# Side-chain replacements in a minibinder against a Vibrio HPt domain

The site on this HPt domain-containing protein from Vibrio poses a mixed chemical problem. Its helices expose aliphatic and aromatic side chains beside a histidine and charged groups of both signs, so a binder has to cover nonpolar surface without stranding polar groups away from water.

Target sequence: MTKPTYGFSPDTIAGLVGEEGIEELLTEYQGLANQYLAMPAPALGEVVNATFYRTVHSLKAASQFVGAERVAEEALALETACKDGAVCNGAITTMATDLQLQLKDINTQITHYLQSR

Starting minibinder, 73 residues: SAPPDSAEGLLRRIMEASIQEDEAGIERLEAAARPDEAKIREERSILAQTQELLRELPRSDVIDIWRRFIAVA

Predicted complex (target, then binder):
Amino acid sequence: MTKPTYGFSPDTIAGLVGEEGIEELLTEYQGLANQYLAMPAPALGEVVNATFYRTVHSLKAASQFVGAERVAEEALALETACKDGAVCNGAITTMATDLQLQLKDINTQITHYLQSR
Amino acid sequence: SAPPDSAEGLLRRIMEASIQEDEAGIERLEAAARPDEAKIREERSILAQTQELLRELPRSDVIDIWRRFIAVA
Repeated sequence: MTKPTYGFSPDTIAGLVGEEGIEELLTEYQGLANQYLAMPAPALGEVVNATFYRTVHSLKAASQFVGAERVAEEALALETACKDGAVCNGAITTMATDLQLQLKDINTQITHYLQSR
Repeated sequence: SAPPDSAEGLLRRIMEASIQEDEAGIERLEAAARPDEAKIREERSILAQTQELLRELPRSDVIDIWRRFIAVA
């Protein structure tokens, strides 16, 4: 059957840190993704929570490191919209929801990669 | 120089970008008409922790630094 195409770069990172290293790195990435997924989305008309903003910033950086380019791009856009105590609007709500969907999907992909190595 | 691509080099570049963003954010907070001193102190603490991790990176396991970085940032 065809090999899966992942939304992160497992082969590239495995070449840099080894197979055991990428497992540890990807497991920690899933933890950060789950932290985001456990947080309530910003409420319309309210100032974006500082912890939410910091989690998005961390996801951007972590996604860059694992090669999750689409997730990193979406996290960057959301981070930019949320900076400096932004008040949540419809664009922020949409981006926060889109990021949730991307993280649920990439969590599944990471689990599949780790089980199939 | 331009070192070879490596996990350490990639993490260093990501952490350096984060530091620059944090510094710019602190400058904006300090320039506000009514600066929030507690928020500025918090952001300076986060920045200092990130800078220390960057200093530790060459002597440390990359995955350990990465895990600690995402917990701070």

In the starting design, binder helices 1 and 3 meet over target Phe65. Helix 1 continues past target His57 and Lys60, while helix 2 faces target Arg54. All structures and effects on binding are computational predictions, with nothing measured. Each round makes replacements in the template, meaning the best design so far, and is compared with it.

## Round 1: L11K and A73Y

The predicted verdict on L11K with A73Y is much worse binding, and the template stays. Binder Leu11 in helix 1 rests on target Phe65, while the terminal Ala73 grazes target Arg54, His57 and Ser58. The variant has no reliable bound arrangement. Lysine may put a charge into a nonpolar contact, or tyrosine may crowd the surface, but the effects cannot be separated.

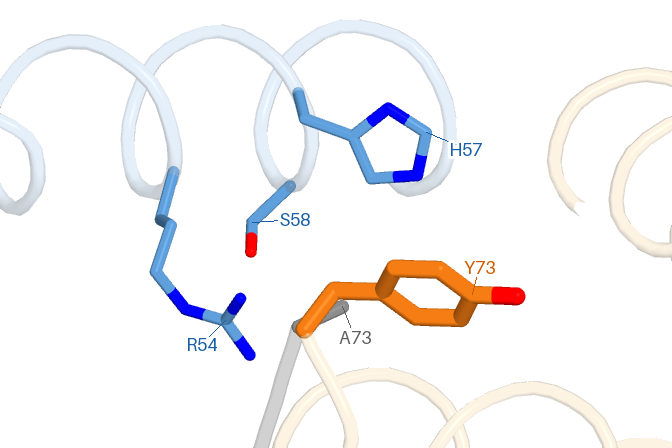
Binder A73Y is shown near target Arg54, His57 and Ser58, with the old side chain gray, the new one orange and target residues blue. The close-ups each come from a single predicted structure, whose polar contacts are dashed; the description keeps to bonds found in a majority of the models.

## Round 2: A7F and W66L

Taken together, A7F and W66L are expected to bind the target far less tightly than the template. Binder Trp66 in helix 3 lies against target Leu25, Glu28, Tyr29, Ala62 and Phe65, and binder Ala7 in helix 1 skims target Leu16, Val17 and Phe65. The variant cannot be placed confidently. Leucine may underfill the tryptophan's site, and phenylalanine may overfill the alanine's.

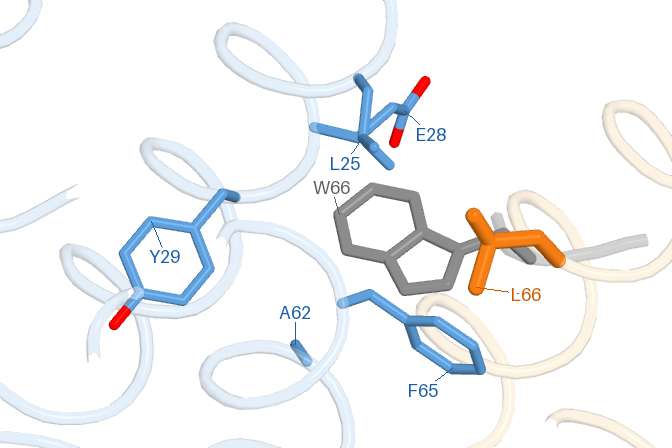
Binder W66L is shown among target Leu25, Glu28, Tyr29, Ala62 and Phe65.

## Round 3: L10K and E21Y

The computed call for L10K with E21Y, both in helix 1, is a large loss. Binder Leu10 contacts target Phe65. Binder Glu21 hydrogen-bonds to target His57 and forms a salt bridge with target Lys60, although target Glu79 is close. The variant's position is uncertain, but either change could be costly: one charges a hydrophobic contact and the other removes half of an ion pair.

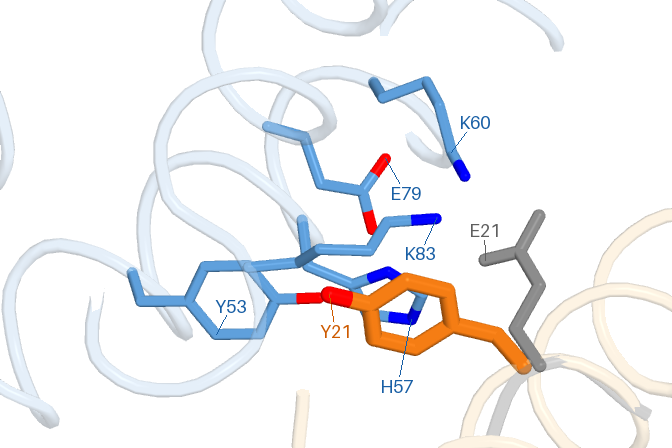
Binder E21Y is laid onto the earlier design's pose beside target Tyr53, His57, Lys60, Glu79 and Lys83.

## Round 4: D22T and I63M

Per the model, binding moves sharply downward after D22T and I63M, so the starting design remains the template. Binder Asp22 in helix 1 has no lasting target contact, whereas Ile63 in helix 3 sits against target Val17, Glu24 and Leu25. Flexible methionine may fit there less well than branched isoleucine, though no dependable complex emerges to test that idea.

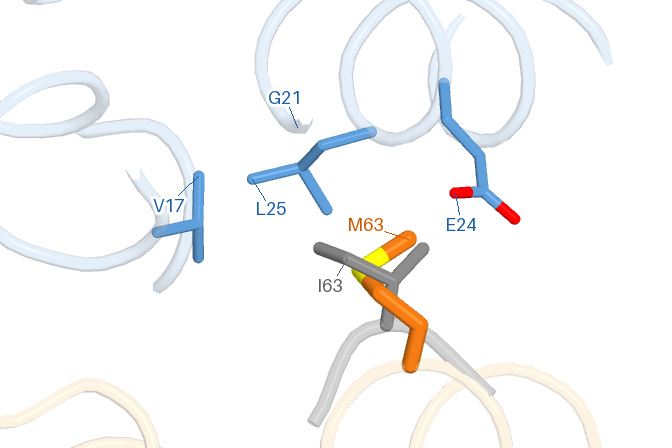
Binder I63M is shown with target Val17, Gly21, Glu24 and Leu25.

## Round 5: I14W and W66F

With I14W and W66F, the binder's predicted hold on the target is stronger, and this variant becomes the template. In helix 1, binder Ile14 contacts target Ala61, Gln64 and Phe65; tryptophan gives up Gln64 and adds target His57, Ser58 and Ala62. Binder Phe66 keeps the partners of Trp66 except target Tyr29, suggesting that a smaller aromatic ring suffices.

Elsewhere, binder Leu10 reaches target Leu16, and binder Glu21 trades its bridge to target Lys60 for a hydrogen bond to target Tyr53. Binder Phe69 leaves target Ala61, and binder Arg28 moves away from the like charge of target Lys83. Neither replacement can be credited alone.

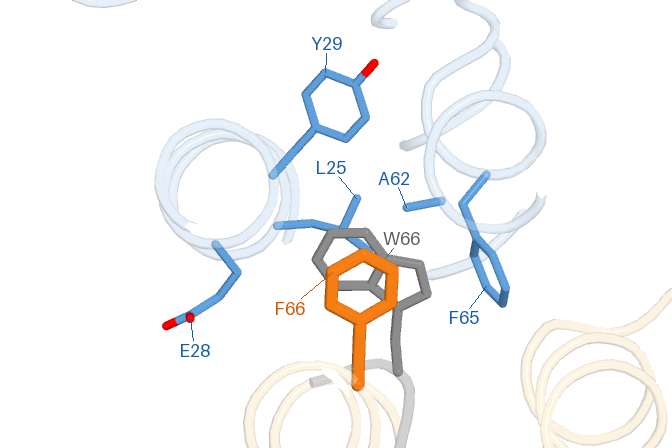
Binder W66F is shown among target Leu25, Glu28, Tyr29, Ala62 and Phe65.

## Round 6: S18H and G25R

The modelled verdict on S18H with G25R is much worse binding, and the pair is dropped. In helix 1, binder Ser18 only brushes target His57, whereas His18 lies against it. Binder Arg25 just reaches target Tyr53, where glycine has no steady partner. These added contacts do not explain the loss.

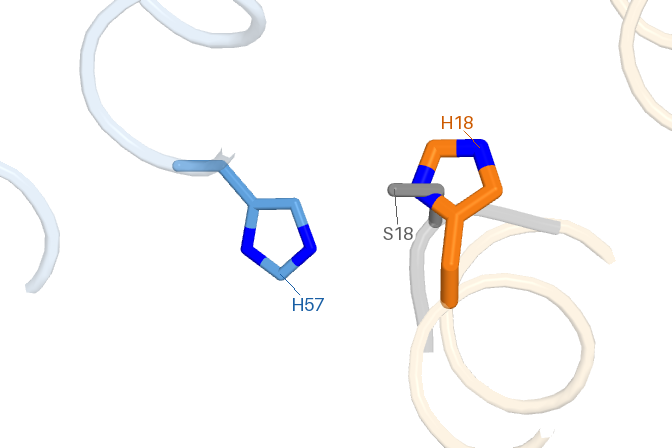
Binder S18H is shown beside target His57.

## Round 7: W14I and I65T

The variant carrying W14I and I65T is predicted to bind more tightly than the template and succeeds it. Restored binder Ile14 exchanges the tryptophan's wider footprint for target Ala61, Gln64 and Phe65. Binder position 65 in helix 3 has no stable contact before or after. Binder Glu21 returns from target Tyr53 to Lys60, and the bridge to target Arg54 passes from binder Glu43 to Glu42, with binder Lys39 now near that arginine.

The new template differs from the start only by W66F and I65T, so tryptophan at position 14 is not needed for a predicted advantage.

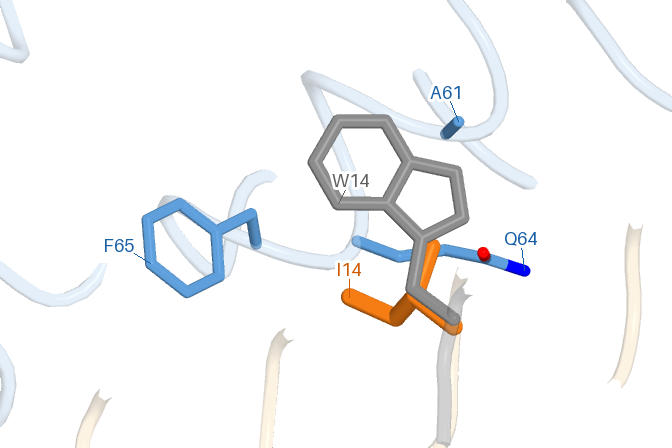
Binder W14I is shown with target Ala61, Gln64 and Phe65, the old binder laid onto the new pose.

## Round 8: V62I and I63Q

The binding call for V62I with I63Q is a large predicted loss. In helix 3, binder Val62 lightly touches target Val17 and Phe65, and binder Ile63 covers target Val17, Gly21, Glu24 and Leu25. No trustworthy placement results. Glutamine may bury an unsatisfied amide, and the extra bulk at position 62 may add strain.

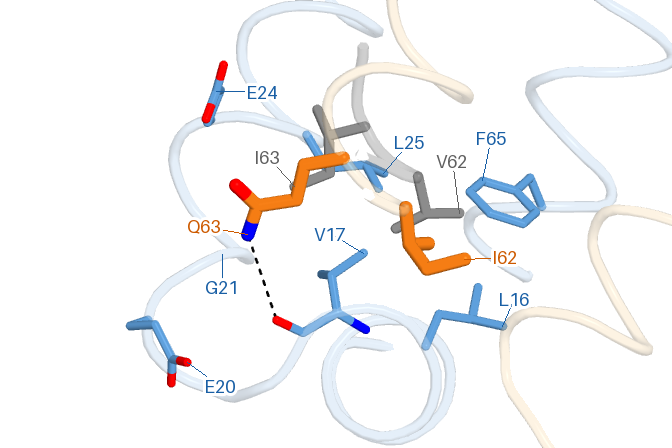
Binder I63Q and V62I are shown with target Leu16, Val17, Glu20, Gly21, Glu24, Leu25 and Phe65.

## Round 9: E21K and E42D

Computed binding falls steeply after E21K and E42D. In the template, binder Glu21 pairs with target Lys60, and binder Glu42 in helix 2 pairs with target Arg54. The variant's arrangement is unresolved. Lysine might suit nearby target Glu79 but would probably repel Lys60, while the shorter aspartate may fall short of Arg54.

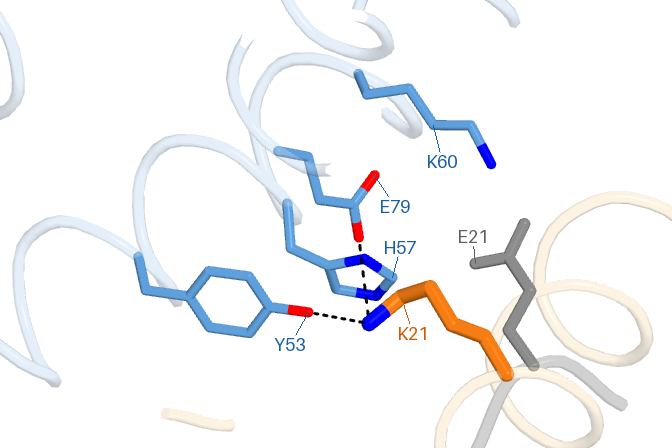
Binder E21K is shown near target Tyr53, His57, Lys60 and Glu79.

## Round 10: S6T and A7P

With S6T and A7P, the binder's modelled hold is far weaker. Binder Ser6, in the loop before helix 1, grazes target Leu16, and binder Ala7 rests on it. The variant lacks a convincing bound position. Proline restricts the backbone and threonine adds a branch, so either may reshape the start of the helix.

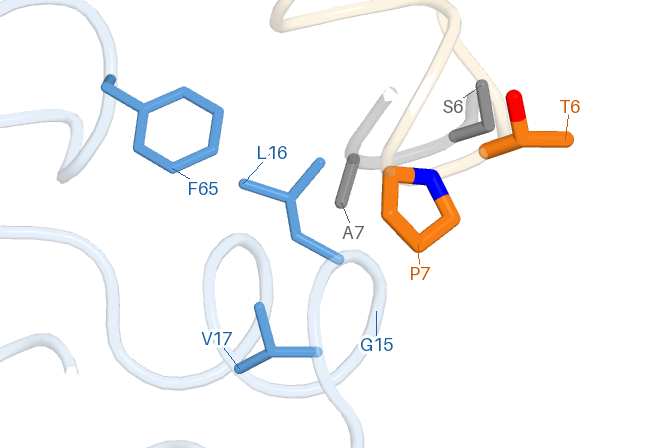
Binder A7P and S6T are shown near target Gly15, Leu16, Val17 and Phe65.

## Round 11: G25F and I46V

The computed verdict on G25F with I46V is worse binding, and the template is retained. Binder Phe25 gains a contact with target Lys83 that glycine lacks. In helix 2, binder position 46 only skims target Arg54 as either isoleucine or valine. The contacts leave the decline unexplained.

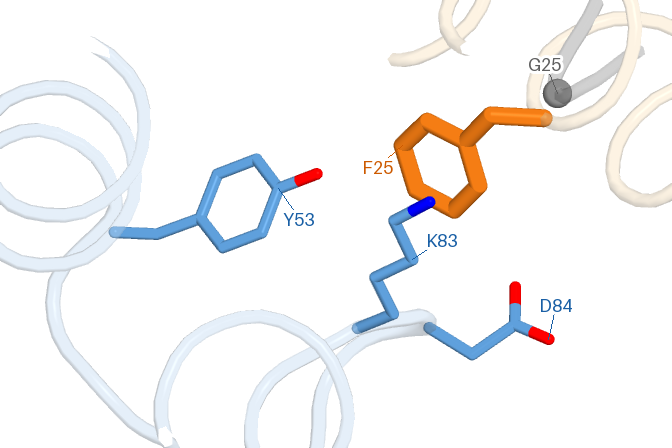
Binder G25F is shown with target Tyr53, Lys83 and Asp84.

## Round 12: A7V and I70M

The variant with A7V and I70M is expected to bind far less tightly than the template. Binder Ala7 contacts target Leu16. Binder Ile70 in helix 3 lies on target Leu32 and makes a backbone hydrogen bond to target Ser58. Without a reliable complex, crowding by valine and a poorer fit by methionine both remain plausible.

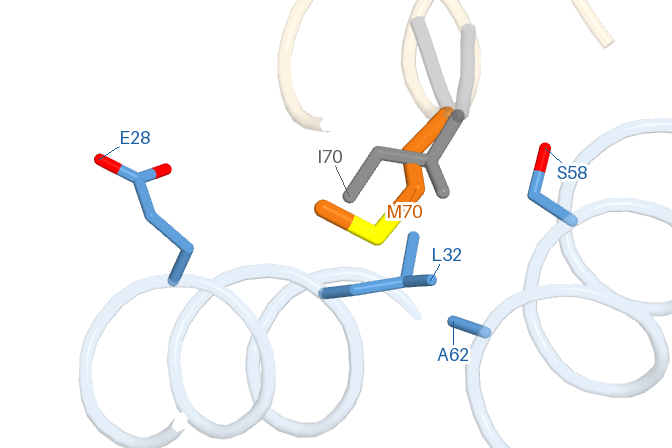
Binder I70M is shown among target Glu28, Leu32, Ser58 and Ala62.

## Round 13: S18H and Q20A

The predicted call for S18H with Q20A is a gain, and both enter the template. Binder His18 keeps the serine's hydrogen bond to target His57 and adds packing against it. Position 20, also in helix 1, stays without a steady contact. Binder Glu21 now leans on target His57, binder Asp22 hydrogen-bonds to it, and binder Arg28 meets target Asp84, although binder Ile70 loses its backbone bond to target Ser58.

Fuller engagement of His57 may account for the gain, as may alanine's preference for helices. The contrast with round 6 suggests that the effect of His18 depends on its neighbours.

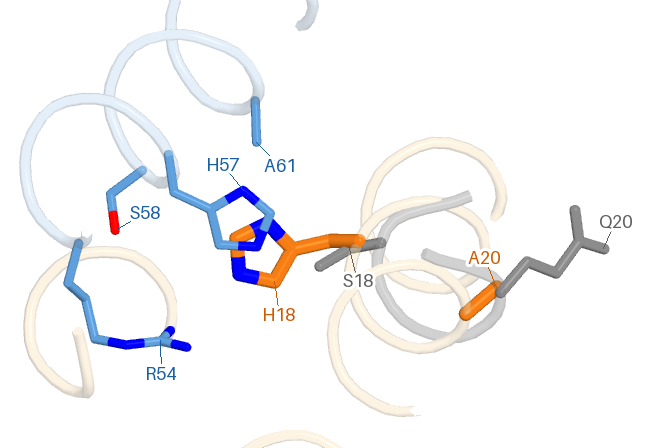
Binder S18H and Q20A are shown with target Arg54, His57, Ser58 and Ala61.

## Round 14: A7V and I63V

Per the model, binding drops far below the template after A7V and I63V. Binder Val7 extends the alanine's contact with target Leu16 to Val17 and Phe65. Binder Val63 keeps target Glu24 and Leu25 but loses Val17 and Gly21. The larger residue at position 7 may act as a wedge at this end of the interface.

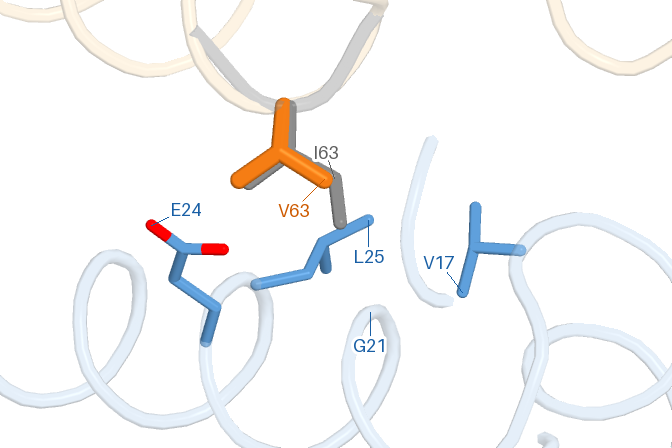
Binder I63V is shown with target Val17, Gly21, Glu24 and Leu25.

## Round 15: K39A and I63V

With K39A and I63V, the predicted hold is about unchanged, and the template stays. Alanine at binder position 39 in helix 2 gives up a glancing contact with target Ala50. Here binder Val63 retains target Val17, Gly21, Glu24 and Leu25, and binder Val62 settles onto target Phe65. This points to A7V as the likelier problem in round 14, unless K39A masks a cost of I63V.

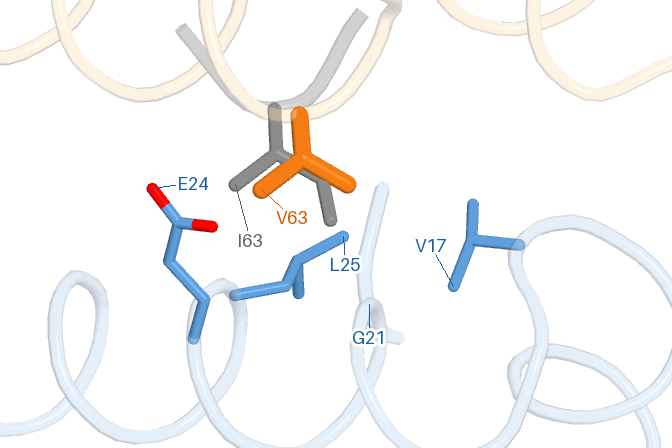
Binder I63V is shown against target Val17, Gly21, Glu24 and Leu25.

## Round 16: D22Y and A33G

The modelled verdict on D22Y with A33G is much worse binding. In this template, binder Asp22 bridges to target Arg54 and hydrogen-bonds to target His57; tyrosine keeps only the hydrogen bond. Binder Glu21, Arg28 and Ile46 lose packing against target His57, Asp84 and Arg54, respectively, while binder His18 gains target Ala61 and binder Ile70 regains its bond to target Ser58. The missing ion pair is a plausible cause, though glycine at position 33, which has no steady target contact, may also loosen a binder loop.

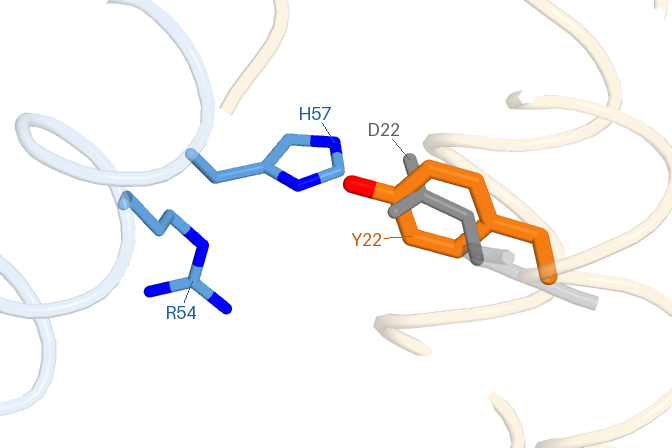
Binder D22Y is shown beside target Arg54 and His57.

## Round 17: G25R and K39L

The variant with G25R and K39L is expected to bind more tightly than the template, and both replacements are kept. Unlike glycine, binder Arg25 lies against target Tyr53, despite the like charge of target Arg54 nearby. Binder Leu39 brushes target Ala50 as lysine does. Arginine can sit favorably on an aromatic ring, and removing Lys39 may offset the added positive charge. His18 and Arg25, a large predicted loss together in round 6, now coexist in a different background that includes Ile14 and Leu39.

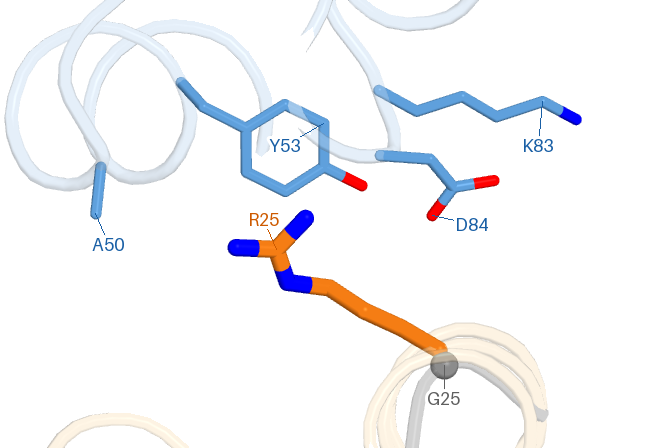
Binder G25R is shown with target Ala50, Tyr53, Lys83 and Asp84.

## The final design

The round 17 variant is the best overall, carrying S18H, Q20A, G25R, K39L, I65T and W66F. It is predicted to bind far better than the start, with a confidently modelled interface.

Final sequence: SAPPDSAEGLLRRIMEAHIAEDEARIERLEAAARPDEALIREERSILAQTQELLRELPRSDVIDTFRRFIAVA

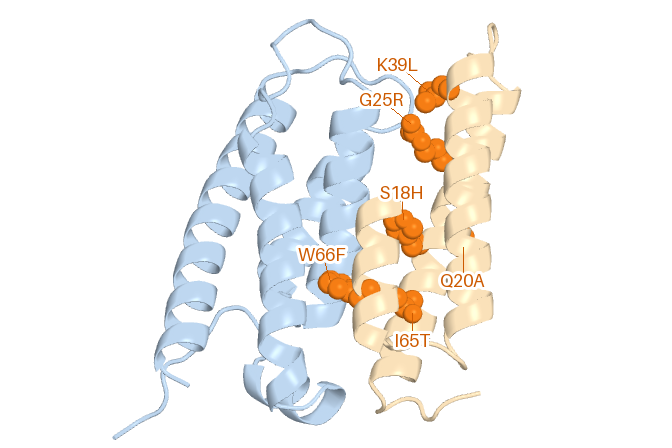
The whole final complex is shown with the target pale blue, the binder pale orange and side chains that differ from the start as orange spheres.

## What this target wants from a binder

The predictions favor a nonpolar core around target Phe65, formed by binder Leu10, Leu11, Ile14, Val62 and an aromatic ring at position 66. Around it, they favor a small binder Ala7 against target Leu16, a branched aliphatic residue at binder position 63 near target Val17, and binder Ile70 on target Leu32.

On the polar side, they favor binder His18 against target His57, acids at binder positions 21 and 22 for target Lys60 and Arg54, and a helix 2 glutamate also facing Arg54. Binder Arg25 on target Tyr53 is favored in company with Leu39.

The changes to avoid, judging from paired replacements, are charged or polar groups in the nonpolar core, bulk or proline at binder position 7, leucine at 66, methionine at 63 or 70, and loss of the acids at 21 and 22. Added contacts alone do not ensure better predicted binding, so each side chain needs to be judged with its neighbours.